# A nanobody against the helical face of a RelE/ParE toxin

The surface covered by this nanobody was a helical face of a type II toxin-antitoxin system RelE/ParE family toxin from Dyadobacter, where exposed hydrophobic side chains lay among charged and polar ones. All structures and changes in binding described here came from computer prediction, with no laboratory measurement.

Target sequence: MARINWSEEARQDLDTIFLRLNSESLSYSKKWINDVFSKIELLEKFPNMGRTVPETRLTSIREILVGKYRVIYNVAKNNVIEIMAIRHSLRPLSEF

Starting nanobody: DVQLVESGGGLVQAGGSLRLSCAASGFTVIFRIMYWGRQAPGKGREWVSGILRKTDFRAYASSVKGRFTISRDNAKNTLYLQMNNLKPEDTALYYCARVTLSIKLGVTFYWGQGTQVTVSS

The predicted pose of the binder on its target:
């Protein structure tokens, strides 16, 4: 199974999105957090389950969707998954 | 041993101001998401404001936006809530909280004891 490593940027993205969603609904923000963590746990078994990110032109950079957000990750060597960033699905990666 | 102690509450006339303090021990506030919440008589606990770890990103409930300001003093390990233009409906017991996001437990809160704010008309 792959090992999950969170970048500092991705962790800050998670916190920021949680706080923004919480201002609208605490119950939804909690559900969204649980959904993020559940899907990231699936990446341990299925590293390539996400689709490639067209903007990068790299096959190792992939994304999964959780609600309106893209969780962007890299399938690295040595069976490591790097969670790189979390972005709103309507925002270009160039803002990365 | 984690402890949050709120202070600065009291009786104030409508239109007045108060600054609440939340002194923390057992952890460092700049490294945590911190909240203010409140509970009016006969109601459930309501979120008021939050501040992210390490950054100055802040969020507010619509009922207090523009009147309340959350901040922290890292040297004193203390969270603040500046409350301006207070209204009778702001009357509540005010709590601070440390918020933790973890894969095992999801979203968890550690709340303080609270400080009473009473706004007279």
């Amino acid at each position: 199974m792959a090992r999950i490593n969170w970048s500092e940027e991705a962790r800050q993205d998670l916190d920021t999105i949680f706080l923004r969603l919480n201002s609208e609904s605490l119950s939804y923000s909690k559900k969204w957090i649980n959904d993020v963590f559940s899907k990231i746990e699936l990446l341990e078994k299925f590293p390539n389950m996400g689709r490639t990110v067209p903007e990068t032109r790299l096959t190792s950079i992939r994304e999964i969707l959780v609600g309106k957000y893209r969780v962007i990750y890299n399938v690295a060597k040595n069976n490591v998954i790097e969670i790189m960033a979390i972005r709103h699905s309507l925002r270009p990666l160039s803002e990365f | 041993d984690v402890q949050l102690v709120e202070s600065g509450g009291g009786l104030v006339q409508a239109g007045g101001s108060l600054r609440l303090s939340c002194a923390a021990s057992g952890f460092t506030v700049i490294f945590r998401i911190m909240y203010w919440g409140r509970q009016a008589p006969g109601k459930g606990r309501e979120w008021v404001s939050g501040i992210l770890r390490k950054t100055d990103f802040r969020a507010y409930a619509s009922s207090v936006k523009g009147r309340f300001t959350i901040s922290r003093d890292n040297a004193k390990n203390t969270l603040y809530l500046q409350m301006n233009n207070l209204k009778p409906e702001d009357t509540a017991l005010y709590y601070c909280a440390r918020v933790t996001l973890s894969i095992k437990l999801g979203v968890t809160f550690y709340w303080g004891q609270g400080t009473q704010v009473t706004v007279s008309s």

Residues are numbered sequentially along each chain, without an antibody numbering scheme. At the start, the binder's first recognition loop, CDR1, met target Asp15, Phe18, Leu19 and Asn22. CDR2 ran along the same helix from target Glu8 to Arg20, and CDR3 reached from target Phe18 across to Phe37 and Glu41. Each round compared a variant with the baseline, the best design up to that point.

## CDR2 and the helix around target Leu19

Round 1 combined L52Y in CDR2 with I103W and V107W in CDR3, and the variant underperformed in silico. In the baseline, binder Leu52 lay against target Asp15, Thr16 and Leu19, binder Ile103 against target Phe37 and Glu41, and binder Val107 against target Phe18, Lys30 and Ile33. The variant could not be placed reliably on the target. Crowding by the larger rings was plausible, but no single substitution could be blamed.

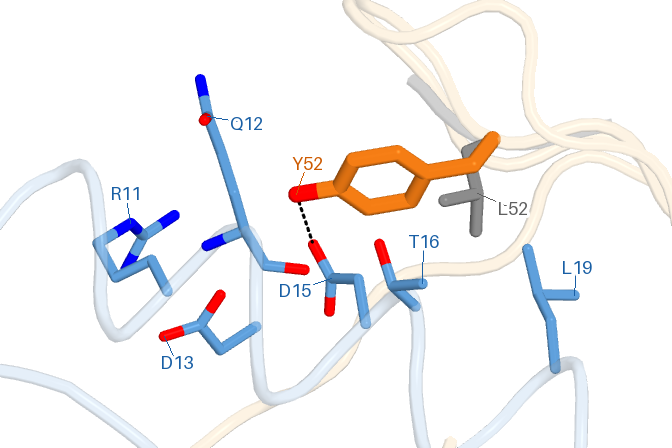
L52Y near target Asp15, Thr16 and Leu19, with the old side chain gray, the new one orange and target residues blue. Only one of the repeated predictions is pictured each time, with dashes for its possible hydrogen bonds; the description keeps to bonds found in a majority of the models.

Round 2, with F57P in CDR2 and S102K and G106L in CDR3, also underperformed. Binder Phe57 had covered target Thr16, Leu19 and Arg20, while binder Ser102 and Gly106 only grazed target Phe37 and Asn34, respectively. The new complex was too uncertain to read. Proline removes the aromatic surface and restricts the backbone, which may have contributed.

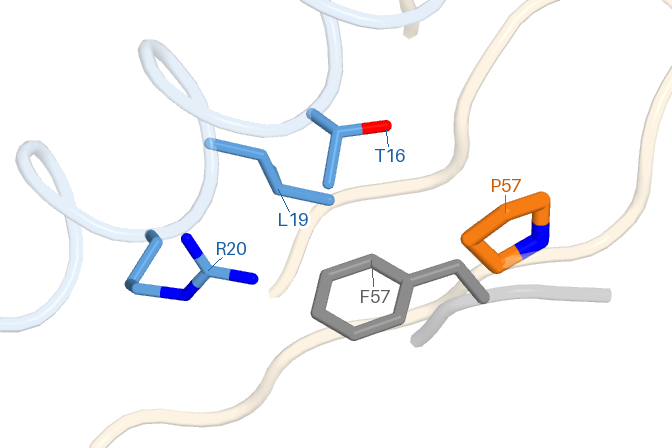
F57P beside target Thr16, Leu19 and Arg20.

In round 3, L52A alone outperformed the baseline by a wide margin in silico and was carried forward. Alanine only brushed target Asp15 and Leu19, where leucine had packed. However, binder Arg53 gained packing and a backbone hydrogen bond with target Asp15, and binder Thr55 settled against target Gln12. Arg53 gave up its salt bridge to target Glu8, and binder Tyr35 its packing on target Asn22. The smaller side chain probably let CDR2 sit better against the helix.

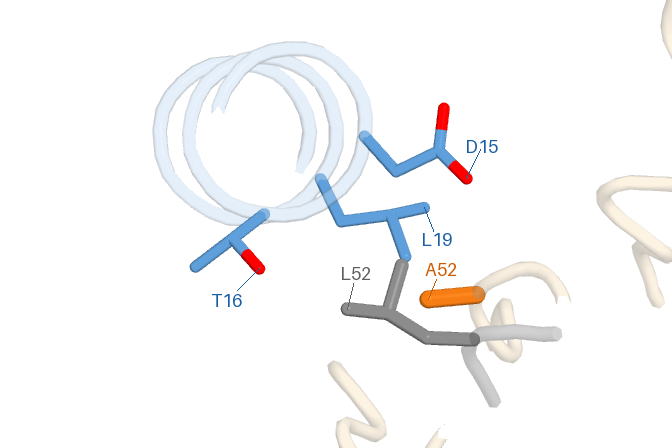
L52A facing target Asp15, Thr16 and Leu19.

Round 4 introduced A52K and K54R in CDR2 and I103T in CDR3, and underperformed heavily. Binder Lys52 hydrogen-bonded to target Gln12 and Thr16 and packed along the helix, but the backbone hydrogen bond of binder Arg53 and the packing of binder Thr55 disappeared. Binder position 54 lost its salt bridge to target Glu8, and Thr103 reached target Phe37 but no longer Glu41. The result fitted a need for a small residue at 52, although the other substitutions could have shared the cost.

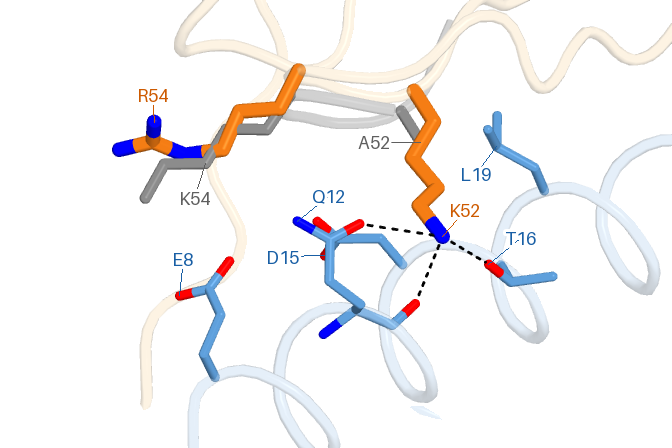
A52K and K54R with target Glu8, Gln12, Asp15, Thr16 and Leu19.

F57L, the only substitution in round 5, underperformed by a large margin. Leucine kept the contact with target Thr16 but lost those with Leu19 and Arg20, and renewed packing of binder Tyr35 on target Asn22 did not compensate. Hydrophobicity alone seemed insufficient here, where a broad, flat ring could span neighboring turns of the helix.

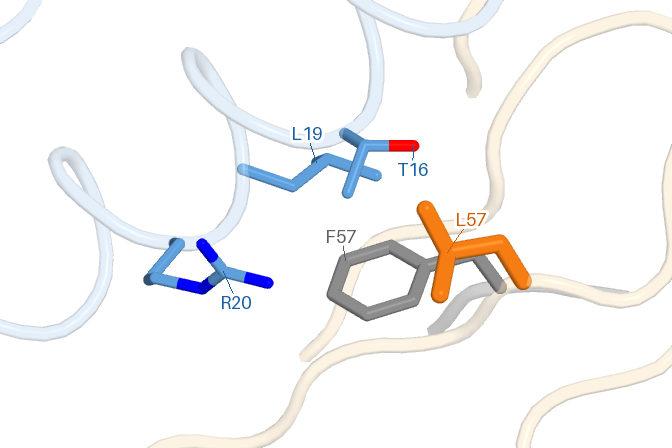
F57L next to target Thr16, Leu19 and Arg20.

Round 6 tested G50Y in CDR2, which strongly underperformed in silico. Binder Gly50 had made only glancing contact with target Leu19, and no dependable arrangement emerged for the variant. The space beside a glycine is not necessarily a pocket to fill, and the helix may have left no room for a ring.

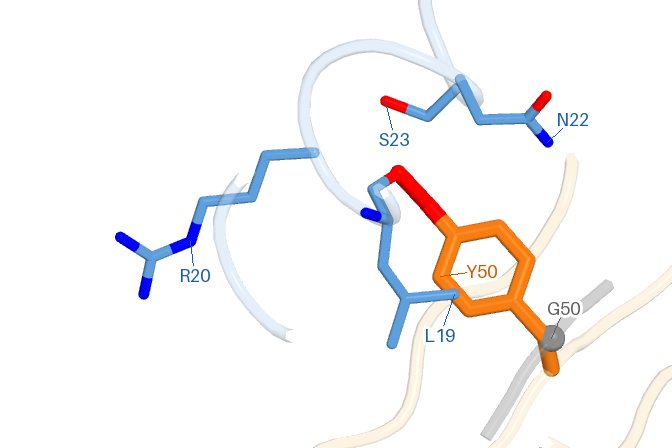
G50Y near target Leu19, Arg20, Asn22 and Ser23.

Round 7 brought together A52Y and F57T in CDR2 and G106Y in CDR3, and it too greatly underperformed. Tyrosines replaced small binder residues that had skimmed target Asp15, Leu19 and Asn34, while threonine replaced the ring over target Thr16, Leu19 and Arg20. With no trustworthy complex to inspect, added bulk and lost packing both remained possible causes.

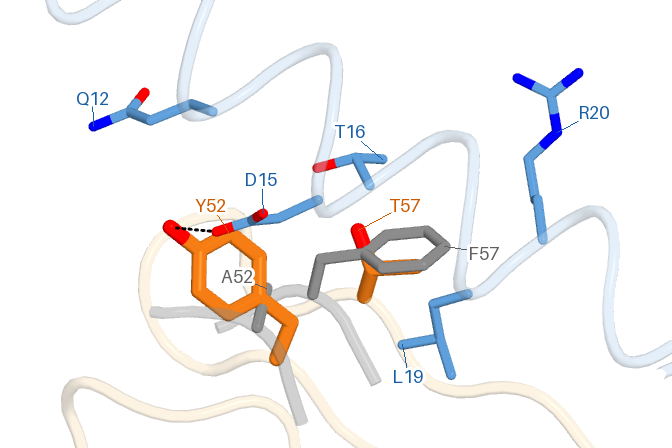
F57T and A52Y along target Gln12, Asp15, Thr16, Leu19 and Arg20.

## The hydrophobic surface from target Phe37 to Leu19

In round 8, the CDR3 substitution S102Y underperformed severely in silico. Tyrosine, like serine, hardly reached target Phe37. Elsewhere, binder Ile103 lost its contact with target Glu41, and binder Phe109 came to rest on target Lys30. These shifts suggested a rearranged loop but did not explain the size of the drop.

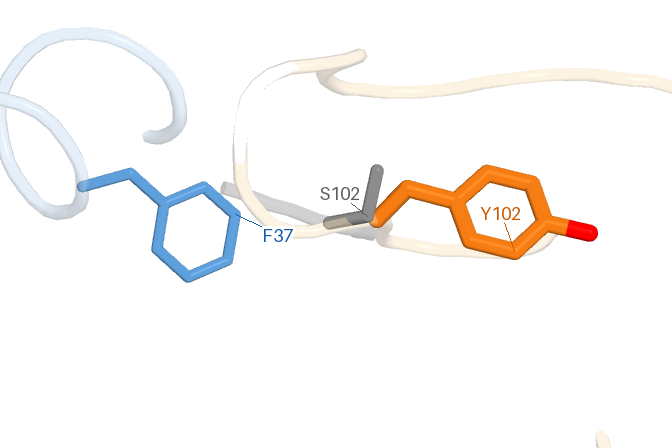
S102Y beside target Phe37.

Round 9 changed all three loops with Y35N, G50K and L101I, and the design underperformed by a wide margin. Binder Tyr35 had packed against target Phe18 and hydrogen-bonded to Asn22, while binder Leu101 sat among target Leu14, Phe18 and Phe37. The variant's placement was uncertain. A shorter side chain at 35, a charge at 50 beside target Leu19, or altered branching at 101 could each have hurt.

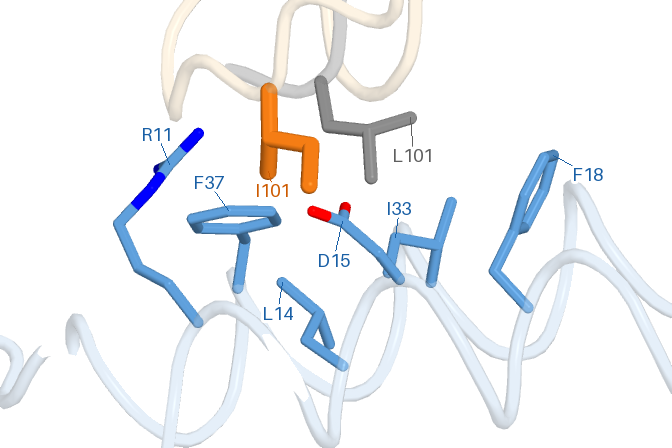
L101I among target Leu14, Phe18, Ile33 and Phe37.

With K54R, L101F and I103R, round 10 performed about level with the baseline, which was retained. Binder Arg54 preserved the salt bridge to target Glu8, and binder Phe101 added target Ile33 to the contacts leucine had made. Binder Arg103 stayed on target Phe37 and exchanged packing on Glu41 for a salt bridge to Glu44. Binder Phe109 also met target Leu26, while binder Tyr35 left target Phe18. Gains and losses may have cancelled.

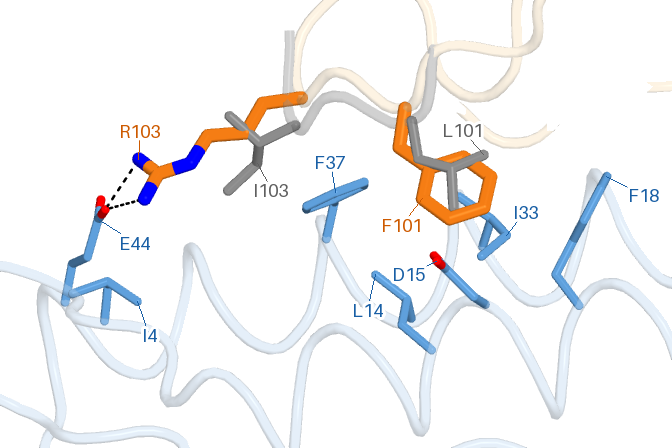
L101F and I103R with target Leu14, Phe18, Ile33, Phe37 and Glu44.

Round 11 made the CDR2 substitution F57H, which underperformed in silico. Histidine held on to target Thr16 and Leu19 but lost Arg20, and binder Tyr35 again packed on target Asn22. The penalty was milder than with leucine, suggesting that a smaller, more polar ring preserved part of what phenylalanine supplied.

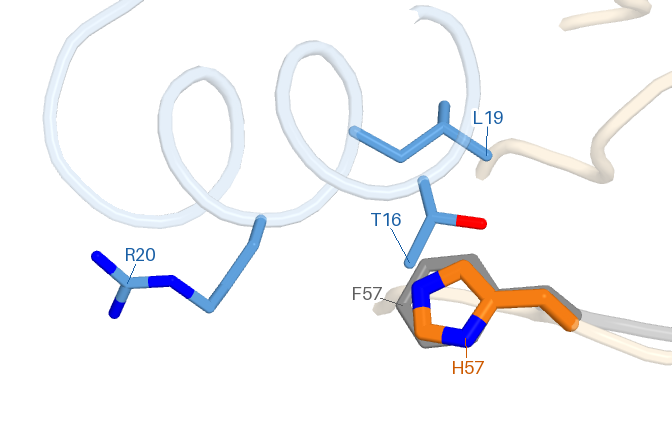
F57H alongside target Thr16, Leu19 and Arg20.

## The periphery and the charged residues

In round 12, F31D and R32Y in CDR1, together with R58A in CDR2, outperformed the baseline in silico, and all three were kept. None of these positions touched the target consistently before or after, and binder Lys54 lost its salt bridge to target Glu8. The contacts therefore did not explain the gain. An effect on loop shape or overall charge was possible, but could not be assigned to any one substitution.

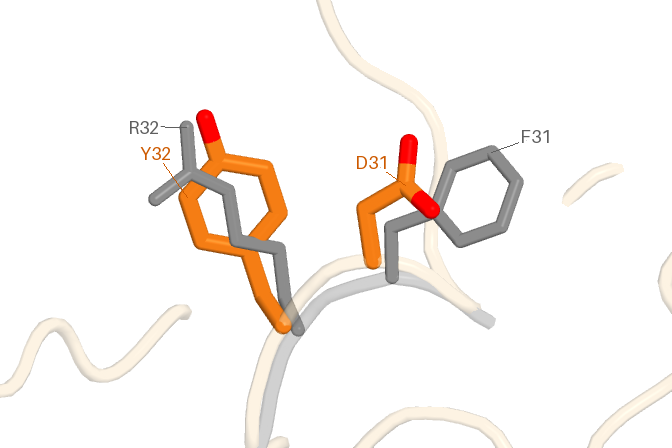
F31D and R32Y, with no target residue close enough to be drawn.

Round 13 tried R53K in CDR2, and the variant underperformed. Arginine had engaged target Asp15 through packing, a salt bridge and a backbone hydrogen bond. Lysine kept only the packing and lay near the like charge of target Arg11, while binder Ala52 lost its contact with Asp15. Positive charge was apparently not enough without the reach and geometry of arginine's guanidinium group.

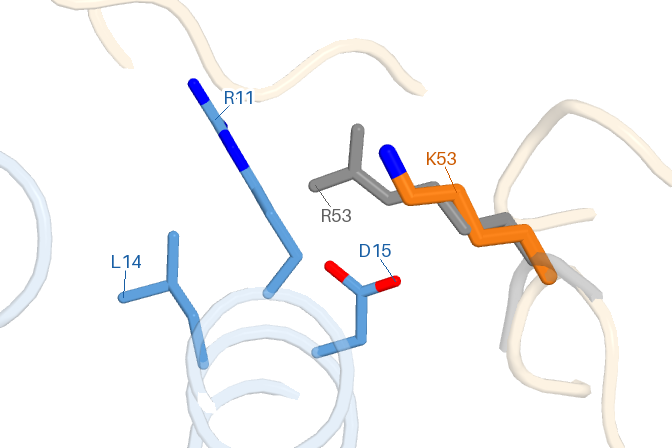
R53K near target Arg11, Leu14 and Asp15.

The CDR3 substitution F109E outperformed in silico in round 14 and joined the baseline. Phenylalanine had scarcely met target Lys30, whereas glutamate formed a salt bridge with it. Trp47 in the binder's framework also gained packing on target Leu26. The likely benefit was the exchange of an underused hydrophobic ring for a complementary charge.

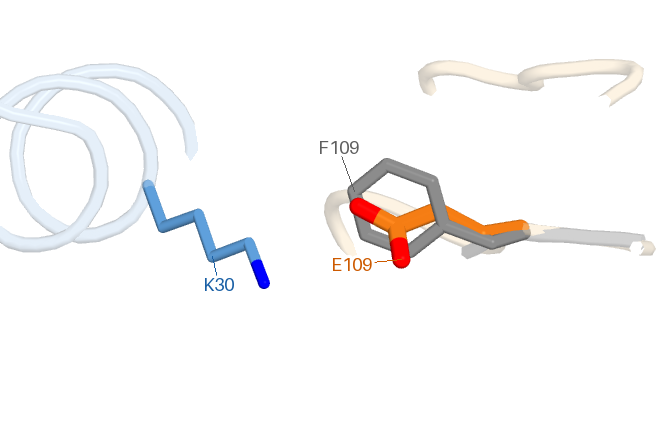
F109E opposite target Lys30.

In round 15, S102R roughly matched the baseline and was not adopted. Arginine touched target Phe37 as lightly as serine had, and new packing between binder Lys104 and target Glu41 brought no evident advantage. Since this long side chain was tolerated, size alone seemed unlikely to explain the earlier result with tyrosine.

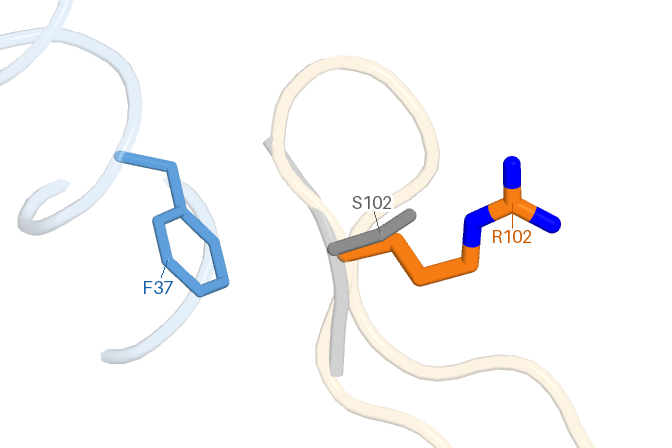
S102R next to target Phe37.

## The loops around target Asp15 and Phe18

Round 16 combined I33L in CDR1 with R53K and T55R in CDR2, and underperformed in silico. Binder Leu33 added target Leu19 to its contacts with Asp15 and Phe18, and binder Arg55 hydrogen-bonded to target Gln12 and Thr16. Binder Lys53, however, again lacked the salt bridge and backbone hydrogen bond to target Asp15. Binder Tyr35, Ala52 and Val107 also lost packing on target Phe18, Asp15 and Lys30, respectively. R53K was a likely contributor, having underperformed alone.

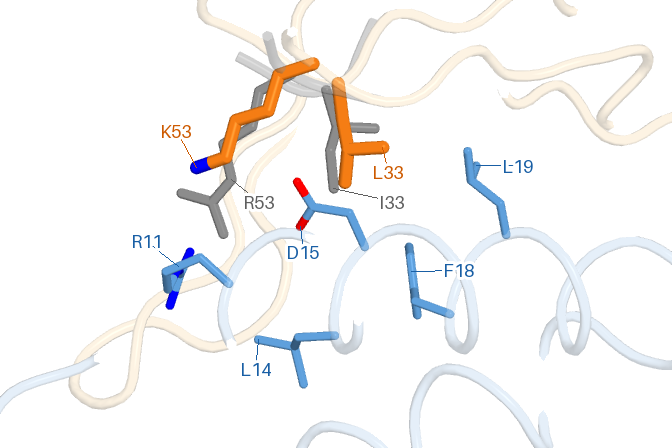
I33L and R53K with target Arg11, Asp15, Phe18 and Leu19.

I33L, R53Y and V107P together underperformed sharply in round 17. Binder Leu33 again reached target Leu19. Binder Tyr53 lay against target Glu8, Arg11 and Gln12 and kept the backbone hydrogen bond to Asp15, but could not form the salt bridge. In CDR3, Pro107 retained only target Ile33, losing Phe18 and Lys30. The salt bridge of binder Glu109 also vanished, as did packing of binder Tyr35 on target Phe18 and binder Ile103 on target Glu41. Proline may have distorted CDR3, though its effect was not isolated.

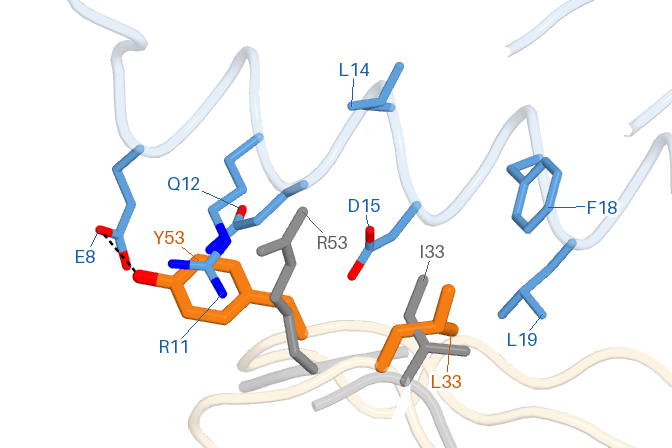
R53Y and I33L along target Glu8, Arg11, Gln12, Asp15, Phe18 and Leu19.

Round 18 tested I33Y alone, which greatly underperformed in silico. The tyrosine kept the contacts with target Asp15 and Phe18, reached Leu19 and hydrogen-bonded to Asp15. Meanwhile, binder Arg53 lost its backbone hydrogen bond to that same aspartate. The larger ring seemed to have made its new bond at the expense of a more valuable one.

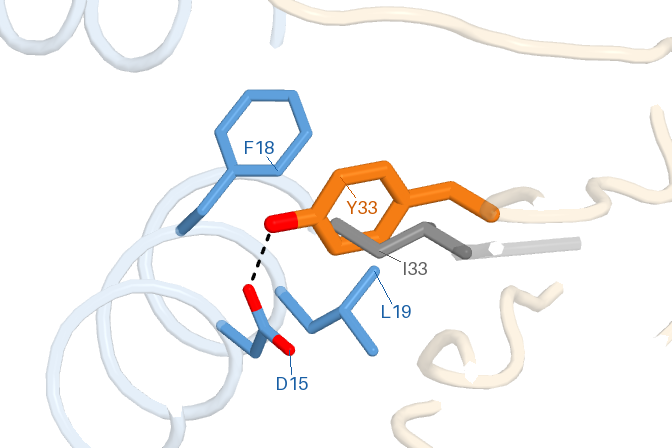
I33Y facing target Asp15, Phe18 and Leu19.

## The interface as a whole

The best design was the baseline set in round 14, carrying F31D, R32Y, L52A, R58A and F109E. It far outperformed the start in silico, and its interface was predicted with confidence.

Final nanobody: DVQLVESGGGLVQAGGSLRLSCAASGFTVIDYIMYWGRQAPGKGREWVSGIARKTDFAAYASSVKGRFTISRDNAKNTLYLQMNNLKPEDTALYYCARVTLSIKLGVTEYWGQGTQVTVSS

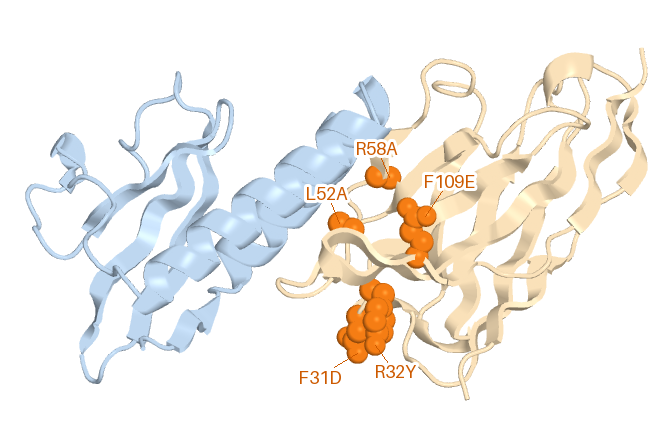
The whole final complex, with the target pale blue, the binder pale orange and side chains that differ from the start as orange spheres.

Along the helix bearing target Asp15, the predictions favored a small residue at binder position 52, arginine at 53 to pair with the aspartate, and phenylalanine at 57 to span target Thr16, Leu19 and Arg20. Binder Ile33, Tyr35, Leu101 and Val107 supplied hydrophobic packing around target Phe18, with Tyr35 also hydrogen-bonding to target Asn22. Binder Trp47 and Ile103 extended the cover to target Leu26 and Phe37, respectively, and glutamate at binder position 109 complemented target Lys30. Binder Asp31, Tyr32 and Ala58 were favored as a group, for unclear reasons.

The predictions disfavored tyrosine at binder positions 33, 50 and 102, lysine at 53 and smaller side chains at 57, and every variant that enlarged position 52 underperformed. Extra contacts did not reliably improve predicted binding, especially when they came at the cost of the bonds between binder Arg53 and target Asp15.